A methionine on one helix of the target, an HPt domain-containing protein from Mortierellaceae, offers a binder a flexible, oily side chain flanked by acidic residues. Here a helical minibinder of 74 residues is mutated against the surface around it. Every structure and binding outcome below comes from computation rather than measurement.

Target sequence: MTTIATHSEPAPQLVKVDNEVDDDVETDPEVDEDYEVNNEIIDHATFDQLLEMDDEEDHEFSKSLVWDYFGQAEQTFEDLNTAMSGLDFSELSRLGHFLKGSSAALGLVKIRESCERLQHYGSRKGPEGIETVPDNEAGELIRALLSQMRQEYDEASSYLKAIYEEQ

Starting binder: MPSEDEREEFRELVLRRLRRLKEEGEVDEEVFDRMIDNIDFVIDVFFYIKGINSDDREKYADEVVEALERIAER

This is the structural model for those sequences.
């Protein structure tokens, strides 16, 4: 389970219908095509594996997983804010570990990476988990990181919701 | 919040089911190998997102095996 950064083989990132801004078009089908595949927001190789768990046509199972994740993530952000208010570094690290696991399972690469840093900061380590940092510095790093994670989550949740609306 | 020990126990439960399928000839070695290749991914989906309590462990193990079969057969 520790091989979380093993998205070394992203197979399905080649949707190139993004914006269709080829120069042959002054009126290209610039219809915001919907969703171009954006592997910077989610790892579509992982997400496609999730879709393969479905019974095929309606993707109800994978959709339920994604919506369950939204509920859990929202609760986790509330818990992170509470732990931050109490400067509970151990709880911050534990919550980071949990959110890292669920985010990795869905291919949410930015959130997974931020959660790993949160675990390090909660253990009073630098971003690579090697150098020790003072509690005050760790707290400042965590506060900025929580804000960043919220933005990453908002981006990912919007992207995922759009995928399921087109399906 | 689920513990690492609970995850490992669940993984063993799933693995026993997969081995039984292979021993009984329900899946061939190639399908079995693909199921093993994906076991941790599917377990993590169920463990971290669905949530597994001790009362539902056997049910979820069956669901994990079914998901692995779908993935392995593509």
């Amino acid at each position: 389970m520790t091989t979380i950064a093993t998205h070394s083989e992203p197979a399905p990132q080649l949707v190139k219908v993004d914006n269709e801004v080829d120069d042959d078009v002054e009126t290209d089908p610039e219809v915001d095509e919907d969703y171009e595949v954006n592997n910077e927001i989610i790892d579509h190789a992982t997400f496609d594996q999730l879709l393969e768990m479905d019974d095929e046509e309606d993707h109800e199972f994978s959709k339920s997983l994604v919506w369950d994740y939204f509920g859990q993530a929202e609760q986790t952000f509330e818990d992170l804010n509470t732990a931050m208010s109490g400067l509970d570094f151990s709880e911050l690290s534990r919550l980071g570990h949990f959110l890292k696991g669920s985010s990795a399972a869905l291919g949410l690469v930015k959130i997974r990476e931020s959660c790993e840093r949160l675990q390090h900061y909660g253990s009073r380590k630098g971003p690579e988990g090697i150098e020790t940092v003072p509690d005050n510095e760790a707290g400042e790093l965590i506060r900025a990181l929580l804000s960043q994670m919220r933005q990453e989550y908002d981006e990912a949740s919007s992207y995922l919701k759009a995928i399921y609306e087109e399906q | 919040m689920p513990s690492e020990d609970e995850r490992e126990e669940f993984r063993e439960l799933v693995l026993r089911r997969l081995r039984r399928l292979k021993e009984e000839g329900e899946v061939d070695e190639e399908v079995f190998d693909r199921m093993i290749d994906n076991i941790d991914f599917v377990i993590d989906v169920f463990f971290y997102i669905k949530g597994i309590n001790s009362d539902d462990r056997e049910k979820y193990a069956d669901e994990v095996v079914e998901a692995l079969e779908r993935i392995a057969e593509r």

That methionine is the target's Met53, and the binder's second and third helices both lie against it. Each trial mutates the best design so far, called the parent sequence, and is judged against it. Mutations always refer to the binder.

Trial 1 makes F41L and Y48M in the second helix, where Phe41 rests on the target's Gln49 and Leu50, and Tyr48 covers its Gly101 and Ser102. Predicted binding is weaker, so the parent sequence stays. Of those partners, Leu41 keeps only Gln49 and Met48 only Gly101, while binder Asn38 loses its hydrogen bond to Gln49. Broad rings may cover these patches better than aliphatic chains.

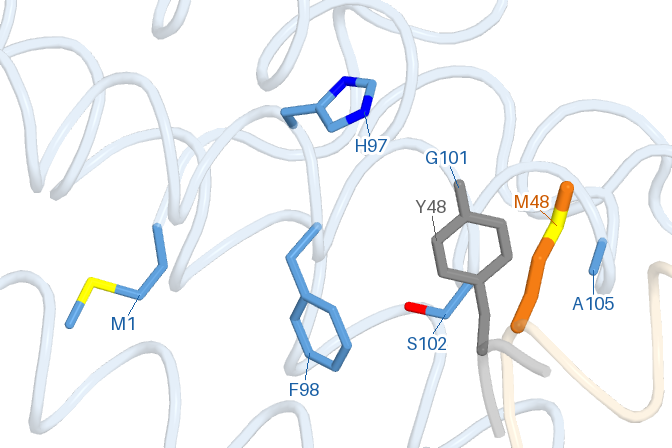
Y48M near Phe98, Gly101 and Ser102, with the old side chain gray, the new one orange and target residues blue. These views use one predicted model apiece and draw its polar contacts as dashes; the discussion ignores those that don't recur across predictions.

Trial 2 pairs Y48H, over the same glycine and serine, with I71Y in the third helix, where the isoleucine touches target Glu52 and Met53. The variant is predicted to bind more strongly and becomes the parent sequence. Both new rings keep the old partners. Nearby packing rearranges, with binder Phe41 reaching Met53 as Val45 and Phe46 leave it. A better overall fit is plausible, but neither mutation can be credited alone.

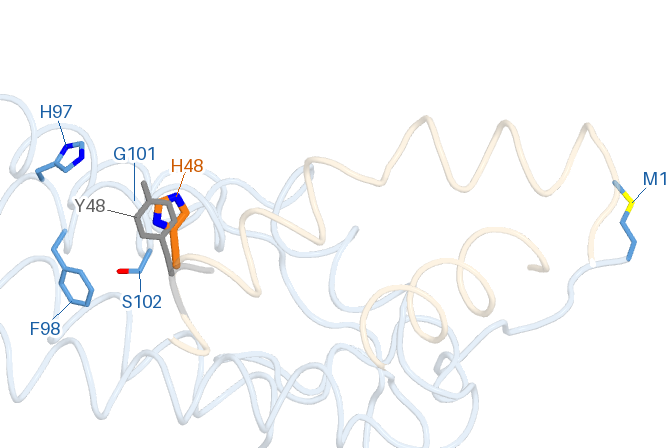
Y48H beside the target's Phe98, Gly101 and Ser102.

Trial 3 combines F41L, K50L and A67K. Phe41 touches target Gln49, Leu50 and Met53, and Ala67, in the third helix, sits against Met53 and Phe61. Lys50, in a loop, lies along target Leu65 and forms a salt bridge with Asp68. Predicted binding is much weaker, and the binder can no longer be placed reliably. Removing a charge pair or pushing lysine into an oily patch could each contribute.

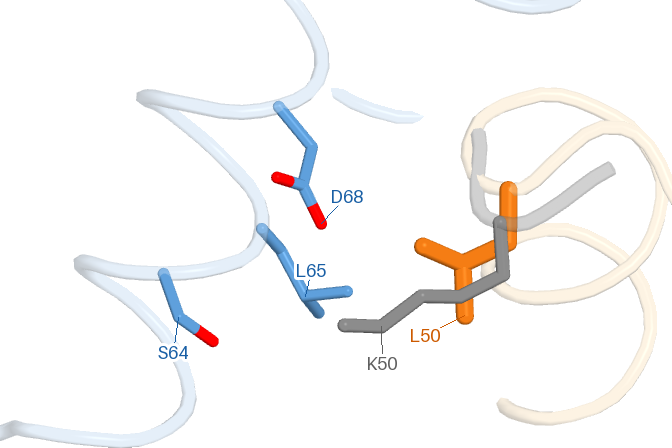
K50L with target Ser64, Leu65 and Asp68.

In trial 4, the second helix receives F46Y and I49V. Phe46 touches target Phe61, while Ile49 contacts Leu65, Asp68, Tyr69, Ser102 and Leu106. Stronger binding is predicted, and both mutations carry forward. Tyr46 now reaches Leu65 as well as Phe61. Val49 keeps Asp68, Tyr69 and a backbone hydrogen bond to target Gln72. The smaller valine may let the helix settle as tyrosine takes over the leucine contact.

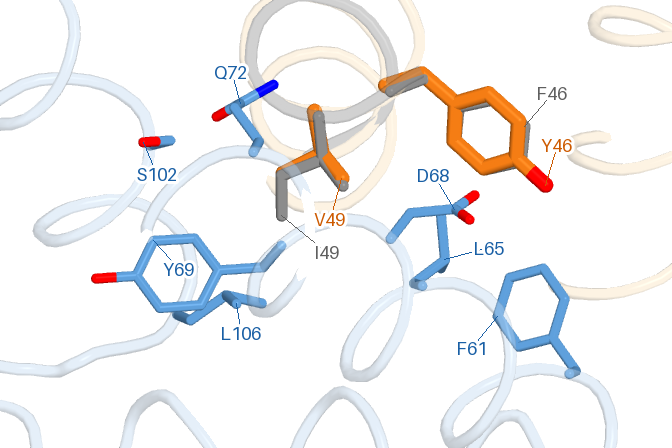
I49V and F46Y among target Phe61, Leu65, Asp68, Tyr69 and Gln72.

Trial 5 tests A67W and R74K. Ala67 faces target Met53 and Phe61, and the terminal Arg74 bonds to the backbone of Glu52 and Asp54 while pairing with Glu56. Modelled binding weakens sharply. Tryptophan adds contacts with target Leu50 and Leu65 and hydrogen-bonds to the Met53 backbone, but binder Arg70 and Asn38 lose their hydrogen bonds, and Lys74 lacks the salt bridge. Extra packing apparently fails to repay those polar losses.

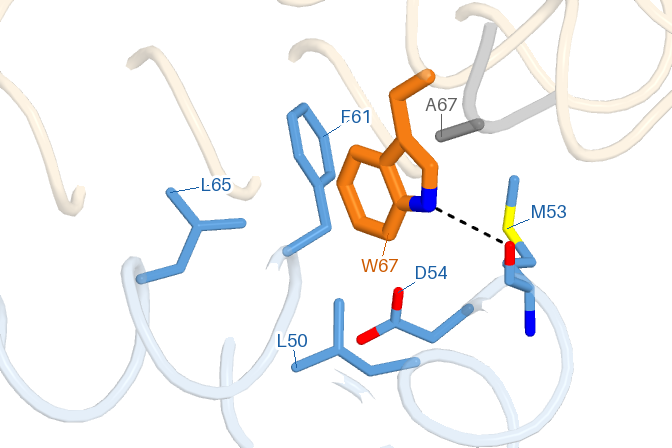
A67W amid target Leu50, Met53, Phe61 and Leu65.

Trial 6 brings in D44E, at a second-helix position grazing target Ala105, and Y71D, whose tyrosine rests on Glu52 and Met53. Predicted binding is essentially unchanged, and the parent sequence is retained. Glu44 stays peripheral, and Asp71 still touches Met53, although its charge lies near the like charge of Glu52. A new hydrogen bond from binder Lys50 to target Ser64 may offset the repulsion.

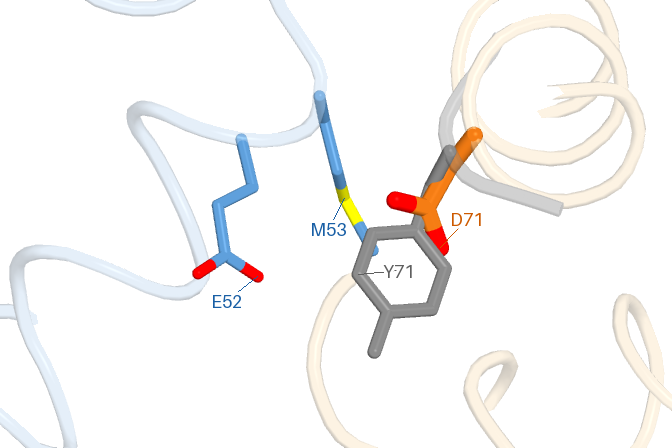
Y71D next to target Glu52 and Met53.

Trial 7 makes E63K, Y71H and R74F. Glu63, in the third helix, only brushes target Phe61, Tyr71 lies on Glu52 and Met53, and Arg74 engages the acidic stretch from Glu52 to Glu56. The result is much weaker predicted binding. Lys63 remains marginal and His71 keeps both partners, but Phe74 merely leans on Glu56. Losing the arginine's charge and hydrogen bonds is a likely, though unisolated, cause.

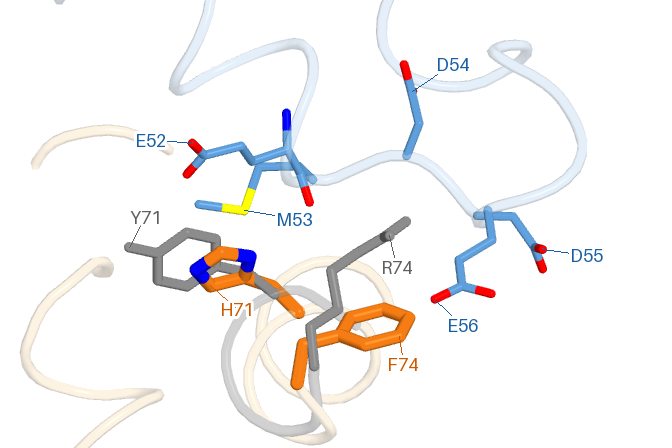
Y71H and R74F along the target stretch from Glu52 to Glu56.

Trial 8 introduces D28N and G51Q, at loop positions with no lasting target contact, and L68E, where the third-helix leucine just reaches target Met53. Predicted binding strengthens, making this the parent sequence. Glu68 settles against Met53, presumably through its methylene groups, Gln51 skims target Gln72, and Asn28 stays clear. Binder Lys50 also gains a hydrogen bond to Ser64. These modest changes do not reveal which mutation helps.

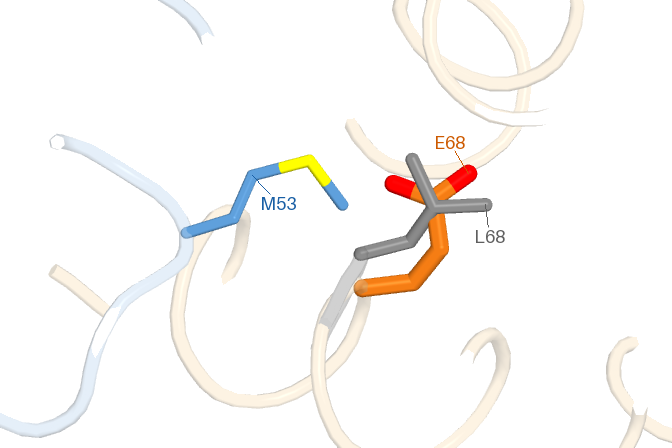
L68E beside target Met53.

Trial 9 tries Y46F, V49A and A67V. Tyr46 spans target Phe61 and Leu65, Val49 touches Leu65 and Asp68, and Ala67 meets Met53 and Phe61. Binding is predicted to be far weaker. Phe46 loses Leu65 and Ala49 retains only its backbone hydrogen bond, while Val67 gains no new partner. Thinner coverage of Leu65 probably matters, perhaps alongside crowding at position 67.

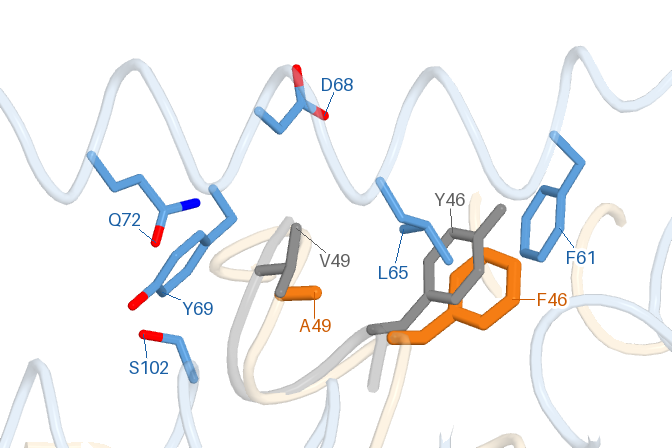
V49A and Y46F near target Phe61, Leu65, Asp68 and Gln72.

Trial 10 joins M1I, at the binder's first residue, which rests on target Phe98, with H48S, whose histidine covers Gly101 and Ser102. Computed binding comes out weaker. Ile1 leaves Phe98 and hardly reaches target Arg94, while Ser48 loses Gly101. As in trial 1, this suggests that a ring at position 48 suits the shallow surface over a glycine.

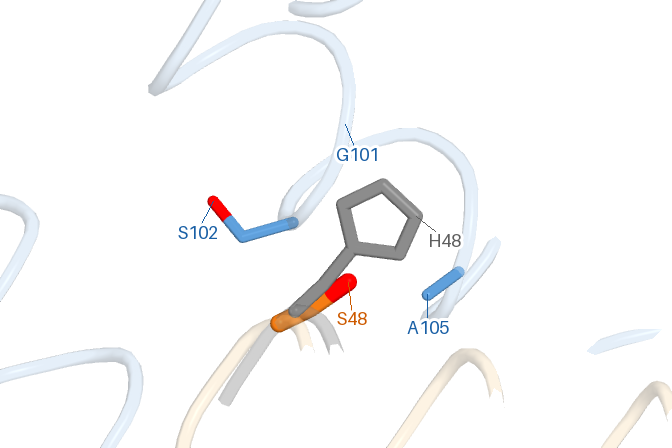
H48S with target Gly101, Ser102 and Ala105.

Trial 11 mutates neighbours, V49E and K50F. Both old residues contact target Leu65 and Asp68, and the lysine also bonds to Ser64. Predicted binding becomes much weaker, with no dependable arrangement of the complex. Adding a negative charge beside Asp68 while removing its positive partner would plausibly turn attraction into repulsion.

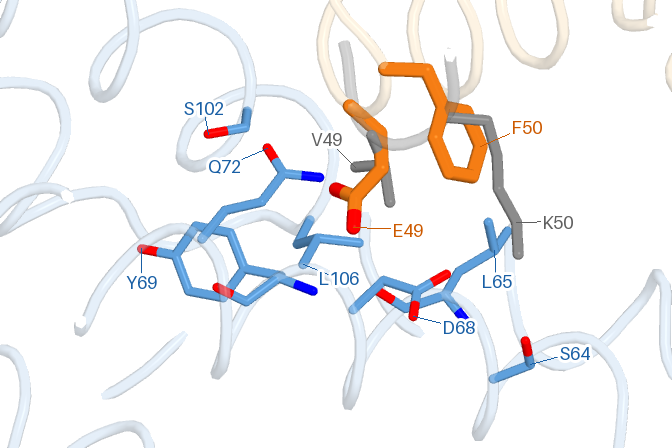
V49E and K50F around target Ser64, Leu65, Asp68 and Tyr69.

Trial 12 applies V42F, K50T and E68Y. Binder Val42 and Glu68 touch target Met53 from different helices, and Lys50 holds Ser64, Leu65 and Asp68. The prediction is far weaker binding, and the binder's position is too uncertain for contacts to be read. Two large rings may crowd the methionine, and threonine cannot form the salt bridge.

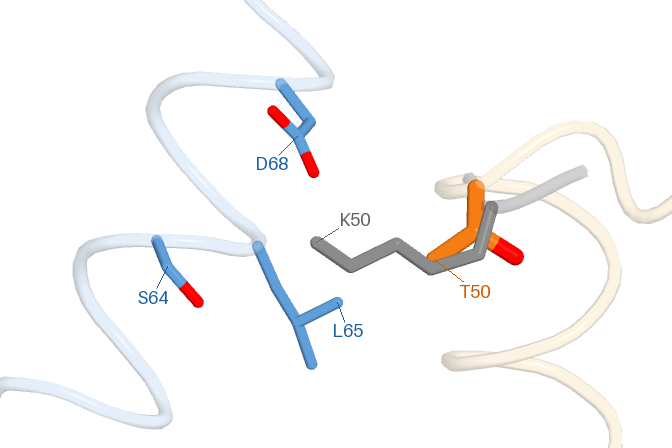
K50T facing target Ser64, Leu65 and Asp68.

Trial 13 places A67P and R70K in the third helix. Ala67 abuts target Met53 and Phe61, while Arg70 hydrogen-bonds to the Met53 backbone and lies against Asp54 and Asp55. Much weaker binding is predicted, and no trustworthy placement emerges. Proline lacks the amide hydrogen that a helix needs and may distort it, while lysine may not reproduce arginine's bonding geometry.

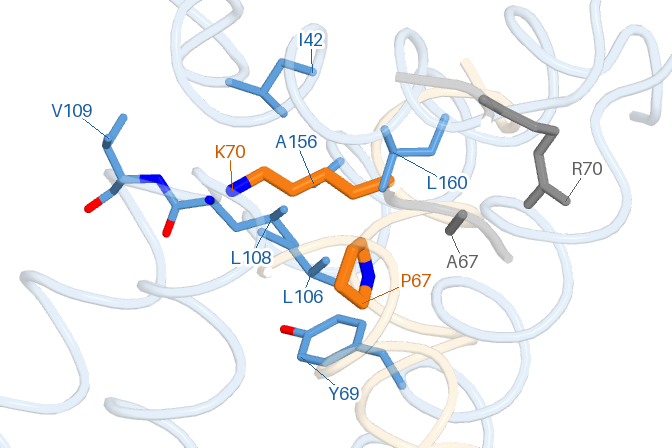
R70K and A67P, overlaid on the parent's pose, with target Ile42, Tyr69, Leu106 and Leu108.

Trial 14 consists of K50S, R70Q and R74Q. Lys50 pairs with target Asp68, and Arg70 and Arg74 bond to the backbone of Met53 and Glu52, respectively. Expected binding is greatly weakened, leaving the bound geometry unclear. The replacements are polar but neutral, so the likely cost is lost attraction to an acidic surface.

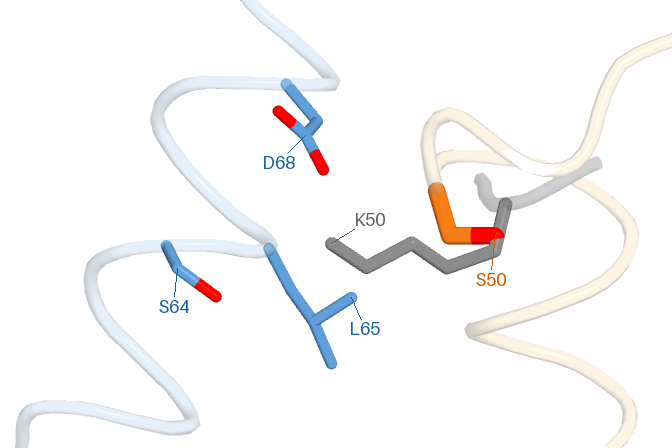
K50S near target Ser64, Leu65 and Asp68.

Trial 15 makes D44W, where the aspartate grazes target Ala105, and A67I, where the alanine meets Met53 and Phe61. Predicted binding is far weaker. Ile67 keeps both partners, but the binder shifts, Trp44 contacts target Ala11, Pro12 and Ala105, and binder Asn38 loses its hydrogen bond to Gln49. Either bulky residue could be displacing the helices.

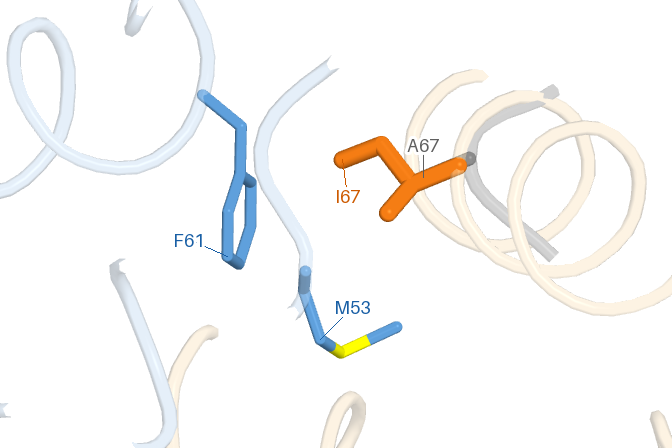
A67I by target Met53 and Phe61, with the parent superposed on the variant's pose.

Trial 16 couples E9A, at a first-helix position without steady target contact, with K50L, replacing the lysine that engages Ser64, Leu65 and Asp68. The variant is modelled to bind much more weakly. Leu50 touches Leu65 and Asp68 but makes neither the salt bridge nor the hydrogen bond. This is the clearest sign that the lysine's charged tip matters, although an indirect effect of E9A remains possible.

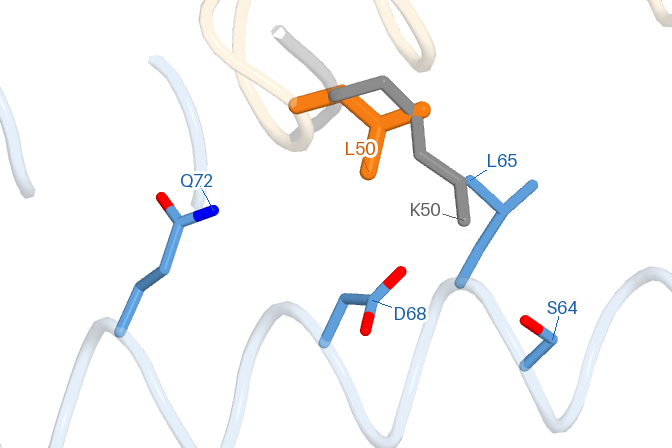
K50L among target Ser64, Leu65, Asp68 and Gln72.

The best design is the one from trial 8, carrying D28N, F46Y, Y48H, I49V, G51Q, L68E and I71Y. Its predicted binding is much stronger than that of the starting binder, and its interface is modelled with confidence.

Final binder: MPSEDEREEFRELVLRRLRRLKEEGEVNEEVFDRMIDNIDFVIDVYFHVKQINSDDREKYADEVVEAEERYAER

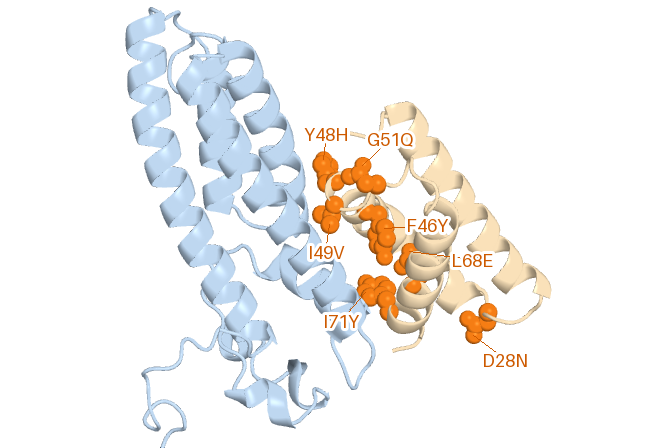
The final complex, with the target pale blue, the binder pale orange and side chains that differ from the start as orange spheres.

The predictions favor a binder that surrounds target Met53 without crowding it, here through Phe41, Val42, Ala67, Glu68 and Tyr71. Position 71 appears fairly tolerant, whereas every variant that replaces Ala67 fares much worse, though always with other mutations present. Along the second helix, they favor Asn38 bonding to target Gln49, tyrosine at 46 across Phe61 and Leu65, a ring at 48 over Gly101 and Ser102, and a compact branched side chain at 49, whose backbone bonds to Gln72.

Around this packing, the predictions favor positive charge, with lysine at 50 for target Asp68 and arginines at 70 and 74 for the backbone of the acidic stretch around Met53. They disfavor neutralizing those positions, putting bulk or proline at 67, placing alanine or an acid at 49, and adding contact area at the expense of hydrogen bonds and salt bridges.